Minibinder design against a Nocardioides polyketide cyclase/dehydrase and lipid transport protein

The site on this target mixes charged side chains with small nonpolar ones, spread over helices, strands and loops. A binder has to cover the nonpolar surface while leaving charges and backbone polar groups with either a partner or access to water.

The target sequence was: MSIFRRRSATVGSGERVLASAPVMGSDDVVAATREALYVAGRRLPWEQVHDAGWDSESSLLTVTENDRTVHRIAVDAPARLLQLVRERVTASVVVQRAVPLPFGTARVVARRAGGGAREITWVVEYDDLADPDDPAVAALVQATLERAQDDVGEP

The 87-residue starting minibinder was: GKIVADIFPSNFPENNPNEEYYVLFVYDEDKPGYPYIKANATIDKEKKELIVEPFEVEDEDNEEAFETMYEAGEEFAKEKGLKLIIE

The two are predicted to dock like this:
């Protein structure tokens, strides 16, 4: 029988770990609370997680932040953690709107951490064909973003 | 306002060639930031099923929202040749 000494994640005041998984080859864990994902020594509020993915062949959890920073973490036996991550990343989205581009796709997405949180984080997602530096694309994105923000009627 | 549904790709795709991952929101088109229902919608290609699982429901008694969810799920499933399963 092997005895593993595993670090518990230190989470923010008032948060509780709902699921965790050990990082392979390390004493670290990836942990999820209702408010945030704790990964790579960072606290990522769910509205700051752009997307996540799981590759069972390599046992890699990939987490992408809104600024496109990517974390690739090998995790052990993560089933409960993955279910929670999927639920919380999805739950953070409150509005999405397609940007009407002639080629490629883009969408504006509003995210909120959930529960009683009122602050909305806005991001724009682009496919490989849309050029965010093209002034025509930027103008369409900006118009769509402004309409979406108006429609939400921020509290 | 009219209750409508959107279905869009999930931000958490798994690397599973048998499955495709979507999200289904039901909301009043006049209040899009306050969905009545958020659901996961997963395609199982081998079983030819669309599995819709609500995970956030504002009001369990909102029959119109659930009808809209069902109708949107059926339409999406039909377009893809799938059987709708609601969990």
């Amino acid at each position: 029988m092997s005895i593993f000494r595993r670090r518990s994640a230190t989470v923010g005041s008032g948060e509780r770990v709902l699921a965790s998984a050990p990082v392979m080859g390390s004493d670290d864990v990836v942990a999820a609370t209702r408010e945030a994902l704790y990964v790579a020594g960072r606290r990522l509020p769910w509205e700051q997680v752009h997307d996540a993915g799981w590759d069972s062949e390599s046992s890699l959890l990939t987490v992408t932040e809104n600024d496109r920073t990517v974390h690739r973490i090998a995790v052990d036996a993560p089933a409960r953690l993955l279910q929670l991550v999927r639920e919380r990343v999805t739950a953070s989205v409150v509005v999405q709107r397609a940007v009407p581009l002639p080629f490629g796709t883009a969408r504006v997405v509003a995210r909120r951490a959930g529960g009683g949180a009122r602050e909305i984080t806005w991001v724009v997602e682009y496919d490989d064909l849309a050029d965010p530096d093209d002034p025509a694309v930027a103008a369409l994105v900006q118009a769509t973003l402004e309409r979406a923000q108006d429609d939400v009627g921020e509290p | 306002g009219k209750i409508v549904a959107d279905i869009f790709p999930s931000n958490f795709p798994e690397n599973n060639p048998n499955e495709e991952y979507y999200v289904l929101f039901v909301y009043d088109e006049d209040k899009p930031g306050y969905p009545y229902i958020k659901a996961n919608a997963t395609i199982d290609k081998e079983k030819k099923e669309l599995i819709v699982e609500p995970f956030e429901v504002e009001d369990e008694d909102n029959e119109e929202a659930f009808e809209t969810m069902y109708e949107a799920g059926e339409e999406f499933a039909k377009e893809k040749g799938l059987k709708l399963i609601i969990e």

All structures and changes in binding described here were computed, and none was measured. At each step a script made one mutation in the template, meaning the best design so far. The starting design could not be placed on the target with confidence.

Step 1. F to M at position 8 came out behind in the prediction. The mutation put a flexible side chain in place of a ring in the binder's first strand. Neither version had a reliable binding geometry, so contacts could not explain the difference. F8 stayed.

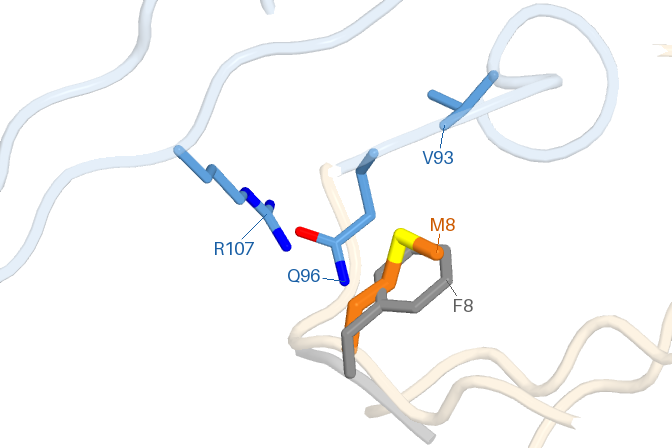
F to M at position 8 near target V93, Q96 and R107, with the old side chain gray, the new one orange and target residues blue. Only one of the repeated predictions is pictured each time, with dashes for its possible hydrogen bonds; a bond that most other predictions lack is treated as absent in the text.

Step 2. K to Y at position 38 was predicted to boost binding greatly. The complex, uncertain with lysine, now took a defined shape. Y38, in the binder's fourth strand, lay against target T90, A91 and V93 and hydrogen-bonded to the backbone of A91 and V93. Tyrosine probably suited this spot because it can cover small side chains with its ring while also offering a polar group. This design became the template.

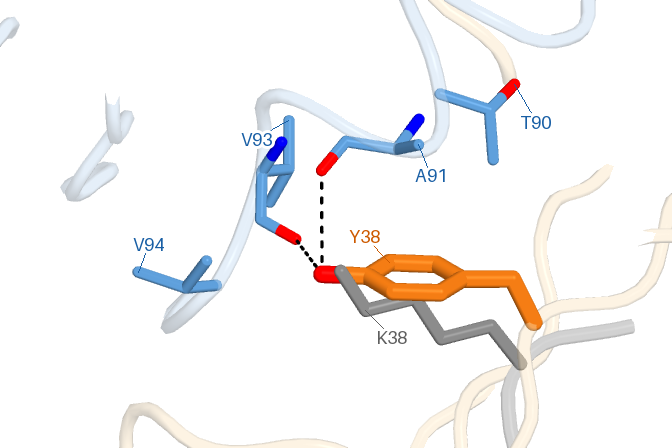
K to Y at position 38, with target T90, A91, V93 and V94.

Step 3. With Y to L at position 21, predicted affinity fell. In the binder's third strand, Y21 had only grazed target R86, whereas leucine made fuller contact with it. That added contact did not explain the loss, although an aliphatic group may be a poorer neighbor for arginine than an aromatic ring. Y21 was kept.

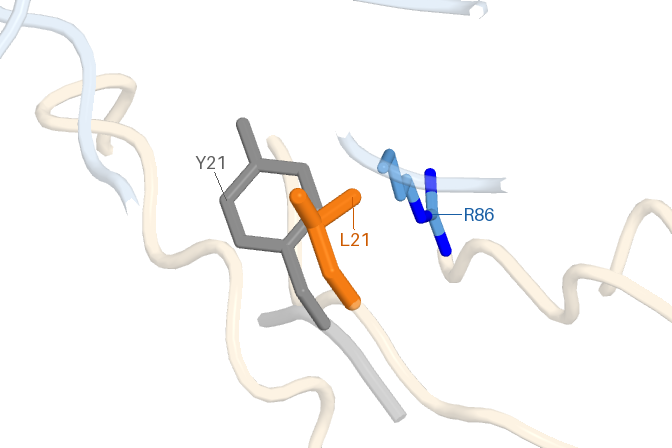
Y to L at position 21, beside target R86.

Step 4. F to Y at position 55 was predicted to be strongly deleterious. F55, in the binder's fifth strand, had rested against E87 and T90 on a target helix. With tyrosine, the model no longer settled on a dependable complex. The added hydroxyl may have lacked room or a hydrogen-bond partner, and the mutation was dropped.

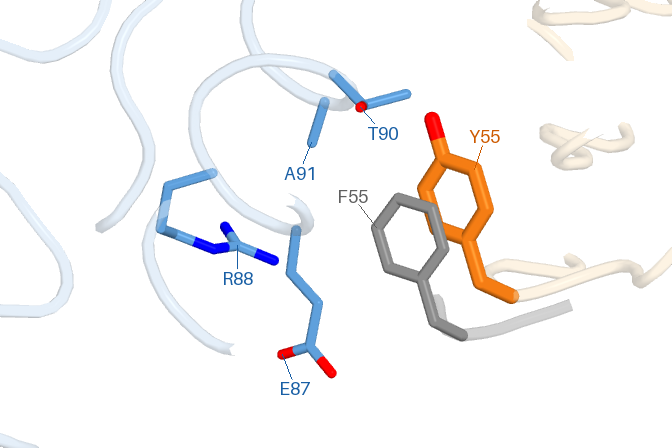
F to Y at position 55, with target E87, R88, T90 and A91.

Step 5. F to T at position 8 came out far behind in the prediction. In the current template, F8 touched target V93, Q96 and R107, but with threonine the binder's placement became uncertain. Together with the methionine result, this suggested that the position benefited from a broad, flat ring. F8 again stayed.

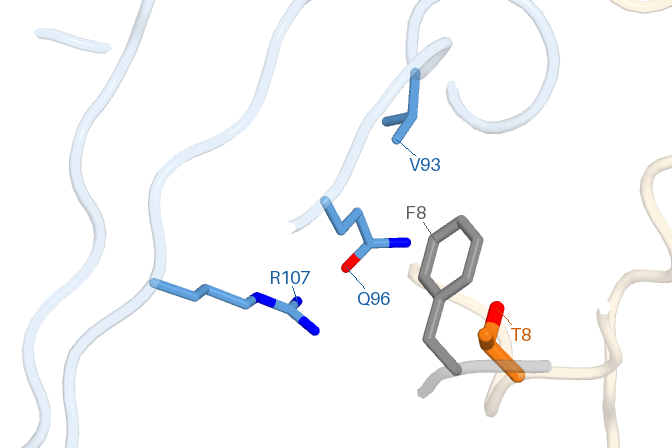
F to T at position 8, with target V93, Q96 and R107.

Step 6. Predicted affinity fell sharply with F to L at position 55. The phenylalanine's fit against target E87 and T90 gave way to a complex that could not be modelled reliably. Since leucine is also hydrophobic and tyrosine also aromatic, the position seemed to need phenylalanine's particular shape. The template was unchanged.

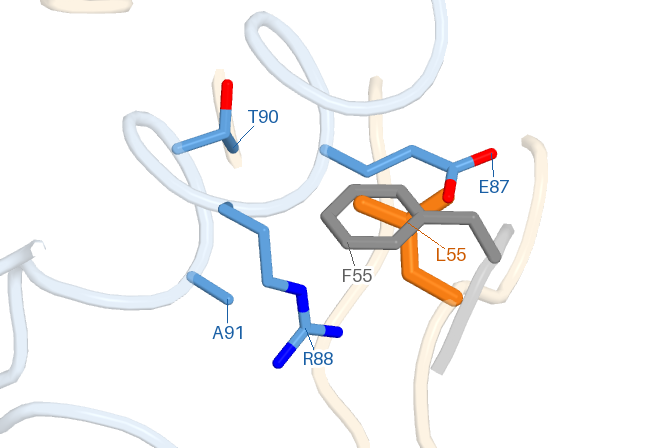
F to L at position 55, with target E87, R88, T90 and A91.

Step 7. F to Y at position 25 was predicted to diminish binding severely. From the binder's third strand, F25 had lain along target V93, V94, V95 and Q96. Tyrosine traded those contacts for a hydrogen bond to the Q96 backbone, and binder D6 lost its own hydrogen bond to Q96. The new bond was apparently poor compensation for uncovering a valine-rich stretch, and F25 was retained.

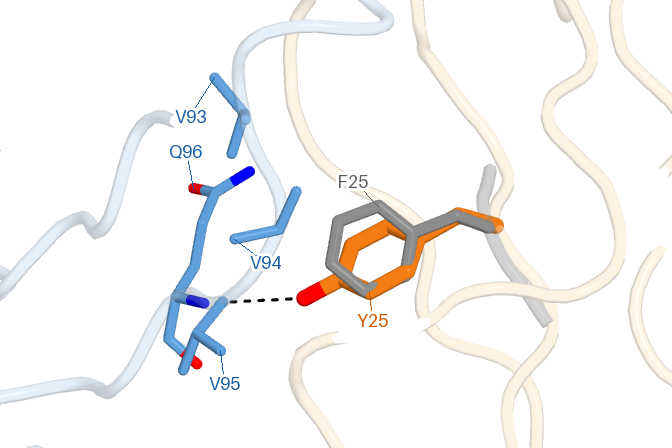
F to Y at position 25, along target V93, V94, V95 and Q96.

Step 8. S to E at position 10 left the design well behind in the prediction, by a large margin. This binder loop serine had made only marginal contact with target R86. Glutamate lay against R86, formed a salt bridge with it and hydrogen-bonded to T90, but binder F12 lost contact with target W54. The cost of confining a charge, or of shifting the loop, may have outweighed the new bonds. S10 stayed.

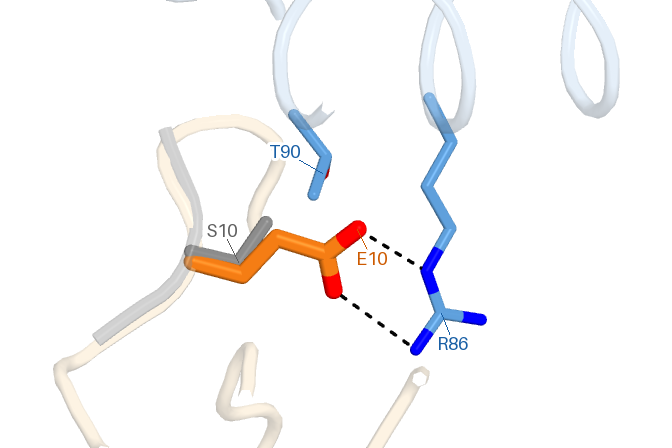
S to E at position 10, with target R86 and T90.

Step 9. N to F at position 11 was predicted to be beneficial. In the same loop, N11 had touched target D51 and hydrogen-bonded to E125 and the H50 backbone. Phenylalanine gave these up, kept the backbone-to-backbone bond with A52, and settled against V93, R107 and V109. Elsewhere, binder D6 lost its hydrogen bond to Q96, F8 left V93 and F25 left Q96. Covering the valines and the arginine side chain with a ring was presumably worth more than all that was lost. F11 entered the template.

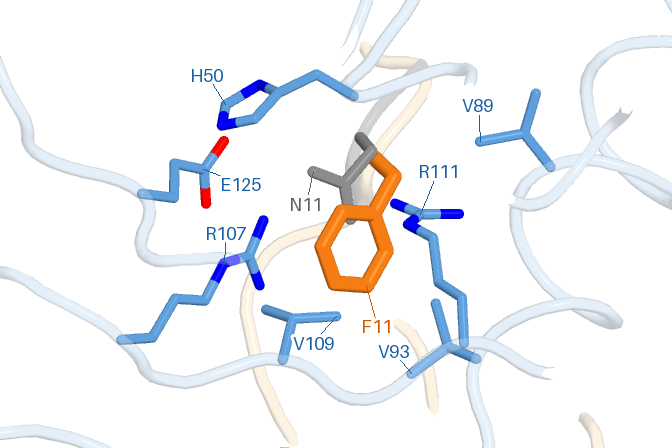
N to F at position 11, with target H50, V89, V93, R107, V109, R111 and E125.

Step 10. D to T at position 6 was neutral in the prediction. By now D6, in the binder's first strand, only brushed target Q96 and R97, and threonine made no lasting contact. Binder F12 also lost touch with target L61. The aspartate seemed to contribute little, but with no gain from replacing it, it remained.

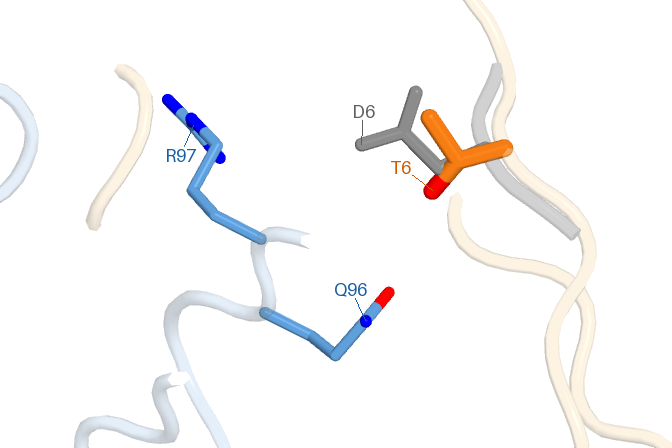
D to T at position 6, near target Q96 and R97.

Step 11. Y to R at position 38 caused a large fall in predicted affinity. Arginine still hydrogen-bonded to the backbone of target A91 and V93, but lacked the ring's close fit against T90 and A91. New contacts from binder F25 to V94, and from F55 and E56 to A91, did not make up for this. As lysine had also done poorly, the spot appeared to prefer a neutral ring to a flexible cation. Y38 was kept.

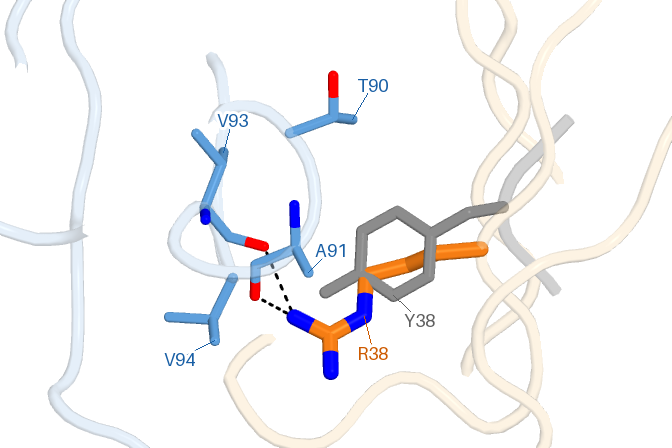
Y to R at position 38, with target T90, A91, V93 and V94.

Step 12. P to S at position 13 came out ahead in the prediction. Proline, in the binder's second strand, had sat loosely beside target A52, G53 and W54. Serine formed backbone-to-backbone hydrogen bonds with A52 and W54. Binder F11 also gained contact with D51, N15 bonded to D55 and the Y22 backbone bonded to R86, while F12 lost G53, W54 and L61. Proline has no backbone NH, so restoring that donor probably let the two strands pair. S13 was carried forward.

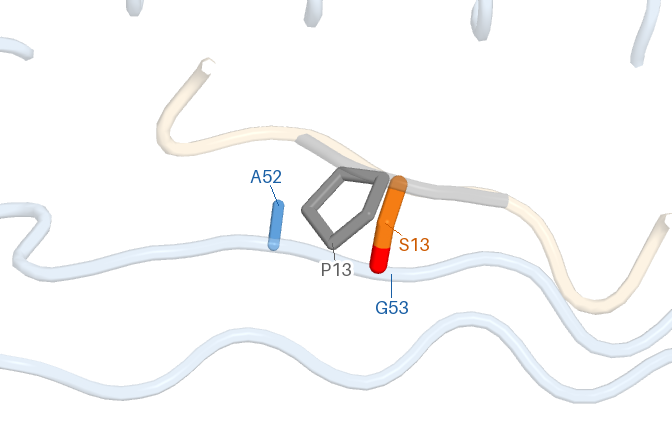
P to S at position 13, beside target A52 and G53.

Step 13. P to L at position 9 left predicted binding about the same. At this position in the binder's first strand, both residues hydrogen-bonded to target R107 through their backbone. That bond did not involve the side chain, which may explain why replacing proline made little difference here. P9 stayed.

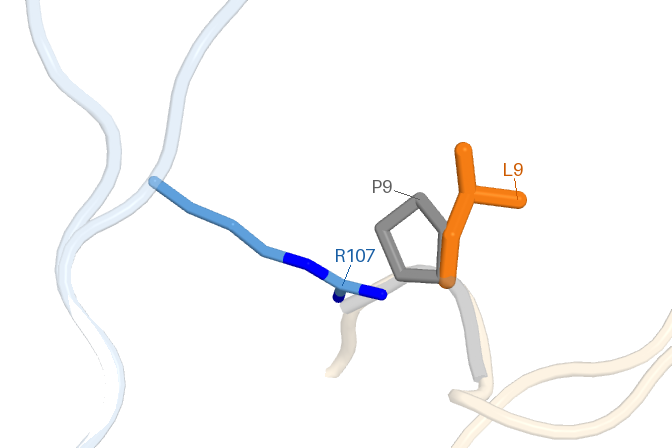
P to L at position 9, beside target R107.

Step 14. E to R at position 56 was predicted to be neutral. In the binder's fifth strand, E56 had formed salt bridges with target R34 and R88, whereas arginine put a positive charge near R88. Binder F25 gained contact with T90, F11 lost E125, and Y38 lost its T90 contact and its bond to the A91 backbone. These changes did not explain the even result, though salt bridges exposed to water often add little. E56 was retained.

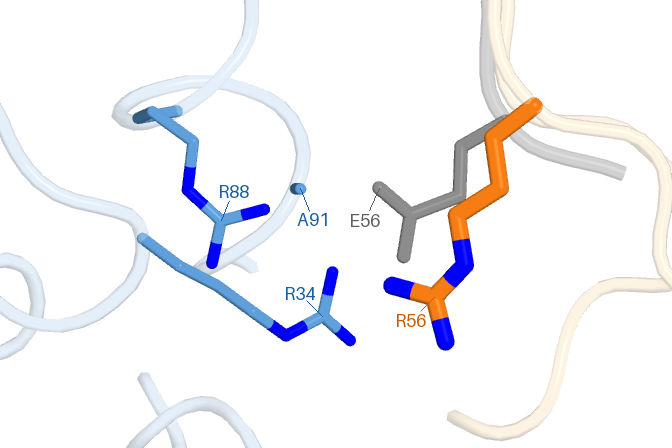
E to R at position 56, with target R34, R88 and A91.

Step 15. D to F at position 6 was predicted to diminish binding. Phenylalanine leaned on target Q96, which aspartate had hardly reached. Binder F11 gained H50 and F25 gained T90, but F11 lost E125, P32 lost V152 and Y38 lost T90. Since the smaller threonine had been tolerated, the ring's bulk may have unsettled better contacts. The mutation was discarded.

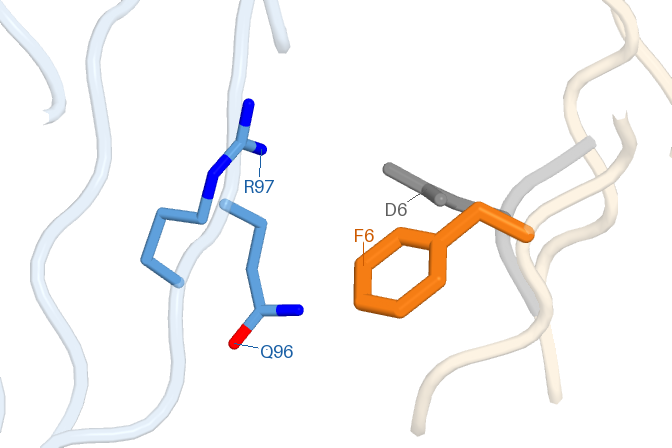
D to F at position 6, near target Q96 and R97.

The best design overall was the template from step 12, carrying Y38, F11 and S13. It had a confidently modelled interface and came out far ahead of the start in the prediction.

Its sequence was: GKIVADIFPSFFSENNPNEEYYVLFVYDEDKPGYPYIYANATIDKEKKELIVEPFEVEDEDNEEAFETMYEAGEEFAKEKGLKLIIE

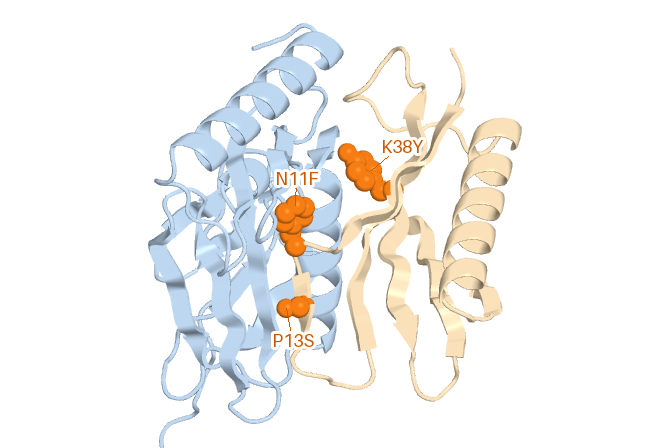
The whole final complex, with the target pale blue, the binder pale orange and side chains that differ from the start as orange spheres.

For this target, the predictions favored aromatic side chains at specific binder positions. Y38 covered target T90, A91 and V93 while bonding to the backbone, and F11 lay on V93, R107 and V109. Phenylalanine was also preferred at position 55 against the E87–A91 helix segment, at 25 by V95 and at 8 by Q96, as was tyrosine at 21 by R86. At position 13, they favored a residue with a free backbone NH, able to pair with the target's A52–W54 strand.

The predictions disfavored positive side chains at 38, an added hydroxyl at 25 or 55, the non-aromatic replacements tried at 8, 21 and 55, glutamate at 10 and a bulky ring at 6. Positions 9 and 56 tolerated the mutations tried. Overall, well-fitted rings and backbone pairing counted for more in the predictions than salt bridges or hydrogen bonds gained at the expense of nonpolar contact.